Side-chain changes in an antibody Fv against an Aerococcus helix-turn-helix regulator

The Fv covered a mostly helical surface of a helix-turn-helix transcriptional regulator from Aerococcus, where hydrophobic side chains lay among acidic and basic ones. All structures and outcomes described here were computed, and none was measured.

Target sequence: MDHLSNLISMNKYYMIRLFSEAFSASPIDYLIKVRIDKTKQLLKATNFSISHVGKLVGFGSASYFSKMFKRLNGISPSQYRKEHSQDNKGNN

Starting Fv: VH: EVQLVESGGGLVRPGRSLRLSCTVSGFTLSDYGMSWVRQAPGKGLEWISFIRSKEYGLTKEYAASVKGRFTISRDDSKNIAYLQMNSLKTEDTAVYYCTRVSLLLSIYFISFWADVWGQGTTVTVSS VL: DIQMTQSPSSLSASVGDRVTITCRTSQDTSRGLAWYQQKPGKAPKLLIFDASKLHTGVPSRFSGSGSGTVFTLTISSLQPEDFAAYYCQQDYDFPFTFGQGTRLEIK

In silico complex, binder last:
Amino acid sequence: MDHLSNLISMNKYYMIRLFSEAFSASPIDYLIKVRIDKTKQLLKATNFSISHVGKLVGFGSASYFSKMFKRLNGISPSQYRKEHSQDNKGNN
Amino acid sequence: EVQLVESGGGLVRPGRSLRLSCTVSGFTLSDYGMSWVRQAPGKGLEWISFIRSKEYGLTKEYAASVKGRFTISRDDSKNIAYLQMNSLKTEDTAVYYCTRVSLLLSIYFISFWADVWGQGTTVTVSS
Amino acid sequence: DIQMTQSPSSLSASVGDRVTITCRTSQDTSRGLAWYQQKPGKAPKLLIFDASKLHTGVPSRFSGSGSGTVFTLTISSLQPEDFAAYYCQQDYDFPFTFGQGTRLEIK
Repeated sequence: MDHLSNLISMNKYYMIRLFSEAFSASPIDYLIKVRIDKTKQLLKATNFSISHVGKLVGFGSASYFSKMFKRLNGISPSQYRKEHSQDNKGNN
Repeated sequence: EVQLVESGGGLVRPGRSLRLSCTVSGFTLSDYGMSWVRQAPGKGLEWISFIRSKEYGLTKEYAASVKGRFTISRDDSKNIAYLQMNSLKTEDTAVYYCTRVSLLLSIYFISFWADVWGQGTTVTVSS
Repeated sequence: DIQMTQSPSSLSASVGDRVTITCRTSQDTSRGLAWYQQKPGKAPKLLIFDASKLHTGVPSRFSGSGSGTVFTLTISSLQPEDFAAYYCQQDYDFPFTFGQGTRLEIK
């Protein structure tokens, strides 16, 4: 859980953005990577809808989120959750 | 210095198998995707396979012309990528290049490109 | 699969000429296009990525433009070392198809 953990993660992402501005890397490009990494955490740890996960990490559209996630990882967000579920029973 | 060196090419008869290796140096293989591109004699470039890094799930992609016959893989601890080529056909005769794949994440798109190429290894499939 | 058509398929030009090579895609590829140069007997090398970004070490006479379905590679003042084949490649959808190539010969 919880709300505090999400708030701390959000602050960490803002600090990572400011850090990226001190280097020659694009701040926007780095922020997108951080968003994708955060979605992986949420997909593993929660039962939030795919659309809700995308919105929580700042993607404006569910279809754009799903397309970019699949393009980067080779599988859809829902397939990622299925393969990385924290359910101890898994897909027996 | 960043280098990719292919090996394992040769002359083989149709129906046989070969394994190509791509030994990398000068960078950490585990941080990158890798691909194979081939070029038949006197012809253009044909993308044939791609494998993502561990960060992106080690997922694989294949061209229809090789899917089911070729398998891309990687061993990051040895800094080697592989292409296992089964059921070879005369149409598979080509120079085979391994490539390092870089990506760019932007607000609009994720771009991939082959920023480093090996010198290639020749595979000849002939009766 | 996304079809990639380069024009012209070959051309001859003089040192100092401005040369333009066009790559047309069968569907919108956004900015997902790269250009490669291949000299005879050598591996390809990257010139342009993300439609218009110049790869490190590539001379500034090379430039790329376009988005969607039409992309161009321009050499502003042709040099003798630019004799080569040129290939576009889309990276929008797998398979990442190449154009058929353009052979540039120096007169």

HC and LC mark the antibody's heavy and light chains, each numbered sequentially. At the start, HC CDR-H3 lay across target I28, I32, M68 and L72, while CDR-H2 reached target K33, K40 and N73. Both chains contacted target R71. Each trial was compared with the current lead, initially this Fv.

The first trial, HC E55H + HC S106D + HC I110V + LC D91Y, left predicted binding essentially unchanged. HC H55 traded a salt bridge with target K33 for a hydrogen bond to target D37, removing a close pairing of negative charges. HC V110 and LC Y91 preserved their predecessors' contacts, and HC D106 remained peripheral. The starting Fv stayed the lead.

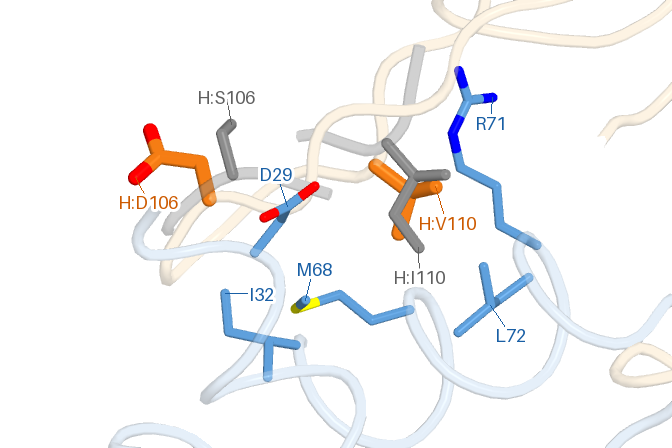
HC I110V and HC S106D near target I32, M68, R71 and L72, with old side chains gray, new ones orange and target residues blue. In every panel, a dashed line is a polar contact in that particular model; some don't hold up in repeat predictions, and the text doesn't count them.

HC R52L + HC E55F + HC L104Y + HC L105I was predicted to diminish binding. The variant could not be placed reliably on the target. In CDR-H2, HC R52 had hydrogen-bonded to the backbone of target R71 and L72, and HC E55 had paired with target K33. Leucine and phenylalanine can do neither, though the two CDR-H3 changes may also have contributed.

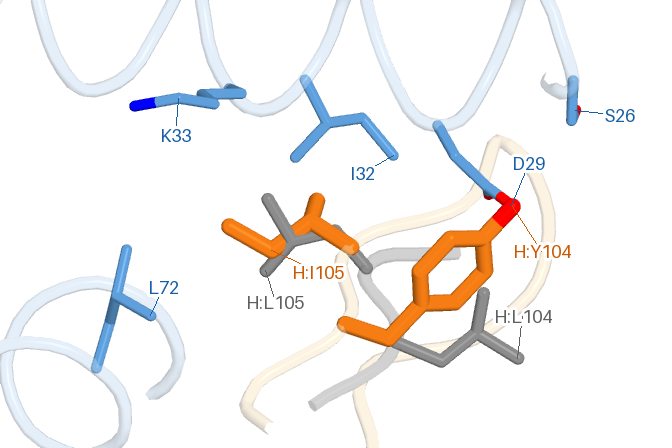
HC L105I and HC L104Y overlaid on the lead's pose, near target D29, I32, K33 and L72.

With HC R52K alone, predicted binding was reduced, and the pose was uncertain. Lysine kept the positive charge, so charge was apparently not enough. Arginine's broad guanidinium group probably suited the backbone carbonyls of target R71 and L72 better than a single amine could.

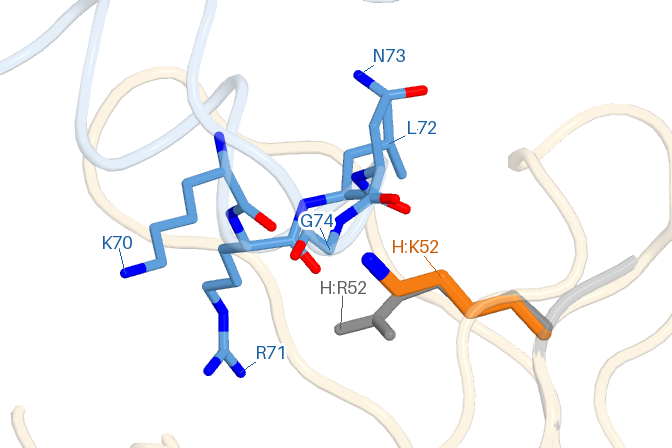
HC R52K overlaid on the lead's pose, near target R71, L72 and N73.

HC L58E was neither superior nor inferior by the score. Neither side chain at this CDR-H2 position touched the target consistently, and despite small shifts in neighbouring contacts, the lead stayed the same.

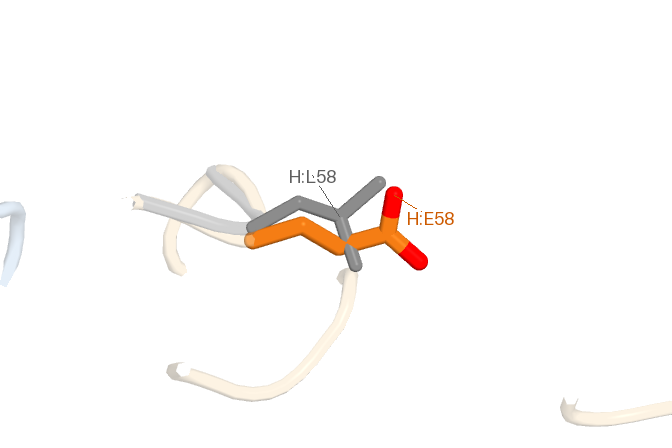
HC L58E with the old binder overlaid on the new pose, and no target residue close enough to be drawn.

HC E55R + HC L105I + HC I110V was predicted to boost binding. HC R55 formed a salt bridge with target D37, where glutamate had faced a like charge, and retained the backbone hydrogen bond to target K40. HC I105 still lay against target I32, K33 and L72, and added packing and a backbone hydrogen bond with target D29. HC V110 made the same contacts as isoleucine. Charge matching and a closer CDR-H3 fit were both plausible causes, and all three changes were carried forward.

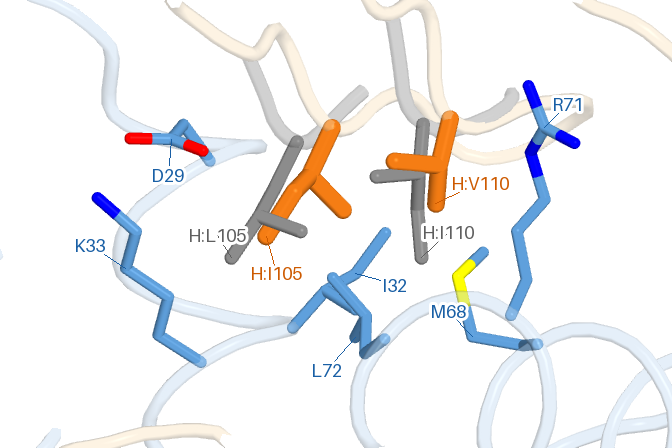
HC L105I and HC I110V beside target D29, I32, K33, M68, R71 and L72.

Predicted binding was improved again by HC G57L. Glycine had offered no lasting contact, whereas leucine reached from CDR-H2 to target N73, I75 and Y80. The gain probably came from covering this unused, partly hydrophobic patch. This variant became the current lead.

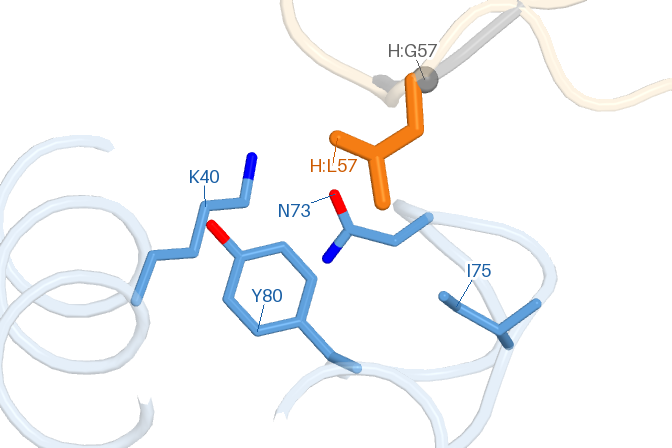
HC G57L beside target N73, I75 and Y80.

HC F112Y + LC D93E was more likely to bind, by the model. HC Y112 kept an aromatic ring against target R71 and added a hydrogen bond to its backbone, which phenylalanine's side chain cannot make. LC residue 93 only grazed target R71 before and after. The hydroxyl was thus the likelier cause, although it was not tested alone. Both changes were kept.

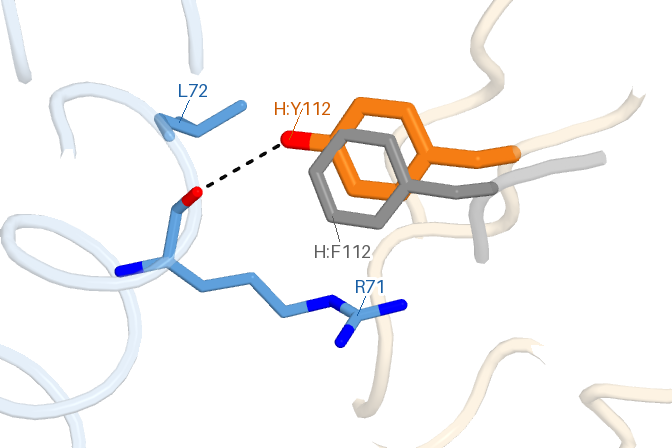
HC F112Y beside target R71 and L72.

HC R52W + HC L57Y + HC I105L was expected to reduce affinity sharply, and no dependable pose emerged. The trial replaced the arginine that bonded to the target backbone, enlarged the residue facing target I75 and Y80, and removed the isoleucine beside target D29. Their separate effects could not be resolved.

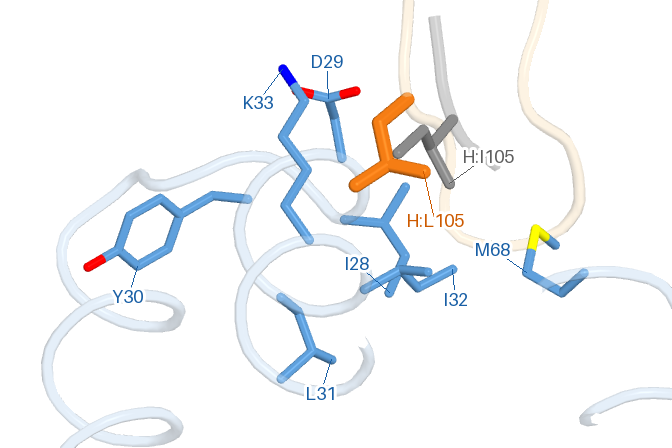
HC I105L overlaid on the lead's pose, near target D29, I32, K33 and M68.

HC L103M + HC S106H + HC Y108S + HC F109G, all in CDR-H3, was superior by the score and became the current lead. HC M103 and HC H106 only brushed the target, and HC S108 lost a faint contact with target Y64. HC G109 gave up phenylalanine's packing on target R71, while HC I105 gained contact with target M68. Shedding two bulky rings may have let the loop settle, but the contacts did not clearly explain the gain.

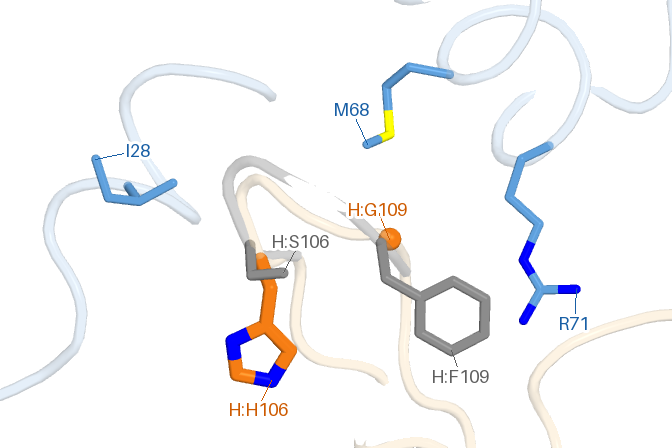
HC S106H and HC F109G near target I28, M68 and R71.

Predicted binding was greatly reduced by HC L57P + HC L104R. HC P57 still touched target N73 and Y80 but no longer reached target I75. HC R104 lost leucine's packing on target D29 and formed no salt bridge in its place. Neighbouring HC I105 also lost its contacts with target D29 and M68, suggesting that both loops fitted less well.

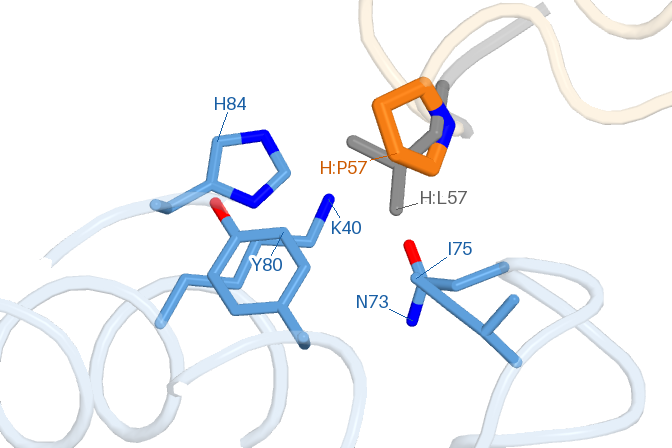
HC L57P near target N73, I75 and Y80.

HC R52N + HC R55E + HC Y56S + HC I105L was far less likely to bind, by the model, which found no convincing placement. The changes shortened two CDR-H2 side chains that had met target L72 and N73, put an acid back at the position facing target D37, and reverted HC I105. Any of these could have mattered.

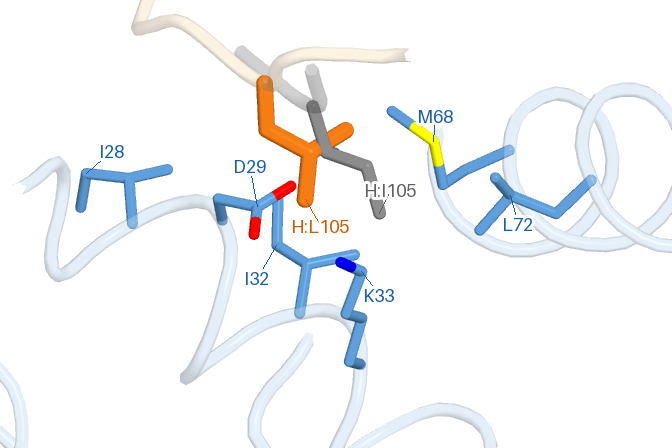
HC I105L overlaid on the lead's pose, near target D29, I32, K33, M68 and L72.

HC R55F + HC V110I + LC E93F was predicted to diminish binding substantially. HC F55 rested against target K33 and D37 but could not replace the salt bridge. HC I110 kept its packing yet lost the backbone hydrogen bond to target R71, even though isoleucine had made that bond in the starting Fv. LC F93 stayed marginal. Leaving target D37 without this polar partner was one plausible cost.

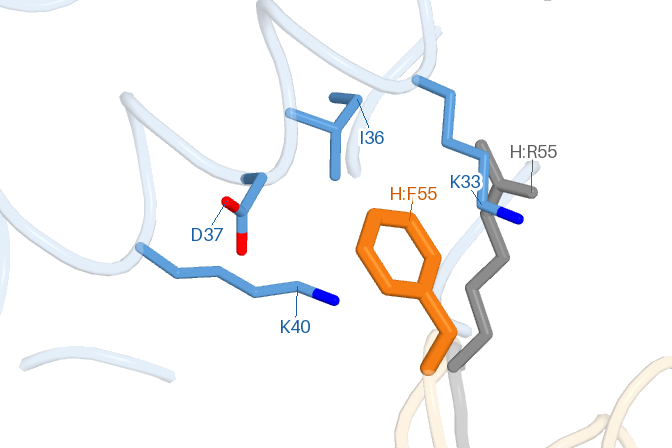
HC R55F beside target K33, D37 and K40.

HC I105V + HC V110T + HC Y112F + LC E93G was markedly inferior by the score, and its pose could not be trusted. The CDR-H3 changes shrank one hydrophobic contact residue, made another polar, and removed the hydroxyl that had bonded to target R71. Together they may have loosened the loop's hold around target M68 and L72.

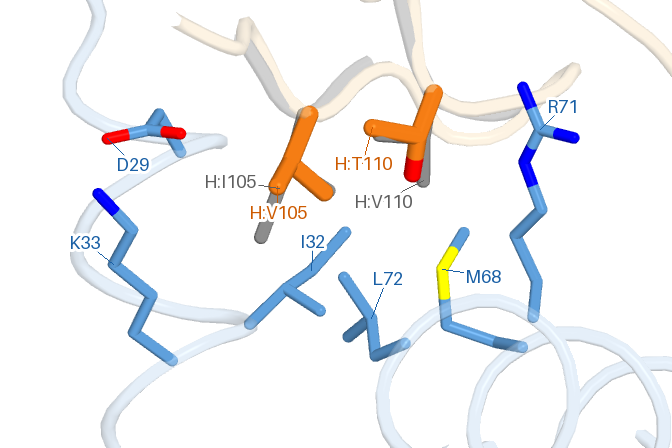
HC I105V and HC V110T overlaid on the lead's pose, near target I32, M68, R71 and L72.

HC Y56L by itself was expected to reduce affinity severely, leaving the binding mode unresolved. Tyrosine had lain against target L72 and N73. Hydrophobicity alone was evidently insufficient here, and the flat ring or its hydroxyl probably mattered.

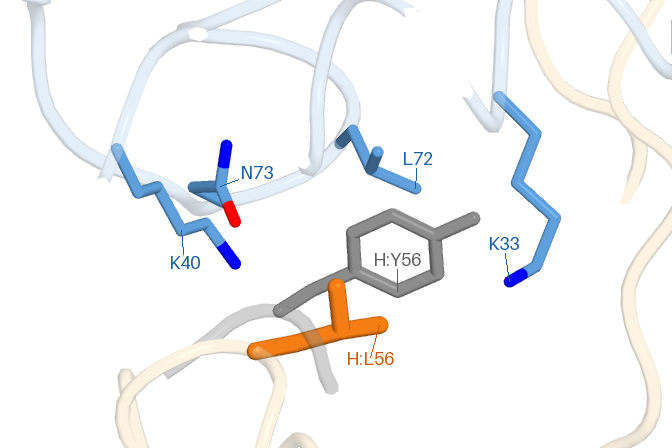
HC Y56L near target K33, K40, L72 and N73.

With HC G33N + HC R55Y + HC I107L + HC S111T, predicted binding was about the same. HC Y55 replaced the salt bridge to target D37 with a hydrogen bond, an option phenylalanine had lacked. HC L107 kept the backbone hydrogen bond to target Y64 and added packing on target I28. HC residues 33 and 111 made no persistent contact before or after. These changes were not adopted.

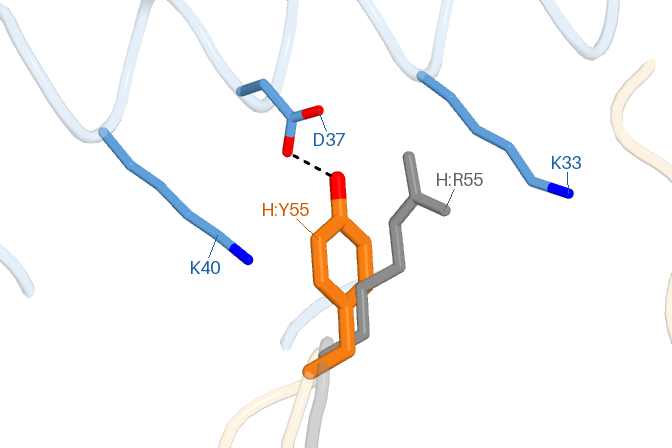
HC R55Y beside target K33, D37 and K40.

The best design overall carried HC E55R + G57L + L103M + L105I + S106H + Y108S + F109G + I110V + F112Y, together with LC D93E. It was predicted to bind far better than the starting Fv, with a confidently modelled interface.

Final Fv: VH: EVQLVESGGGLVRPGRSLRLSCTVSGFTLSDYGMSWVRQAPGKGLEWISFIRSKRYLLTKEYAASVKGRFTISRDDSKNIAYLQMNSLKTEDTAVYYCTRVSMLIHISGVSYWADVWGQGTTVTVSS VL: DIQMTQSPSSLSASVGDRVTITCRTSQDTSRGLAWYQQKPGKAPKLLIFDASKLHTGVPSRFSGSGSGTVFTLTISSLQPEDFAAYYCQQDYEFPFTFGQGTRLEIK

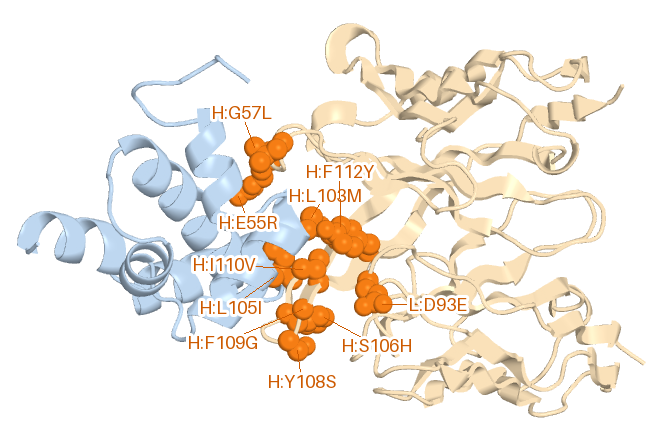
The final complex, with the target pale blue, the binder pale orange and side chains that differ from the start as orange spheres.

The predictions favored a binder that combined hydrogen bonds to the backbone of target R71 and L72 with close packing nearby. Single changes gave the clearest support for arginine at HC 52, tyrosine at HC 56, and leucine at HC 57 covering target I75 and Y80. Combined changes suggested arginine or another hydrogen-bond donor at HC 55 facing target D37, isoleucine at HC 105 and valine at HC 110 over the patch formed by target I32, M68 and L72, and tyrosine at HC 112 against target R71.

The predictions argued against lysine at HC 52 and leucine at HC 56, however conservative those swaps looked. Less directly, they disfavored an acid or phenylalanine opposite target D37, proline at HC 57 together with arginine at HC 104, and smaller or more polar replacements for HC I105 and HC V110.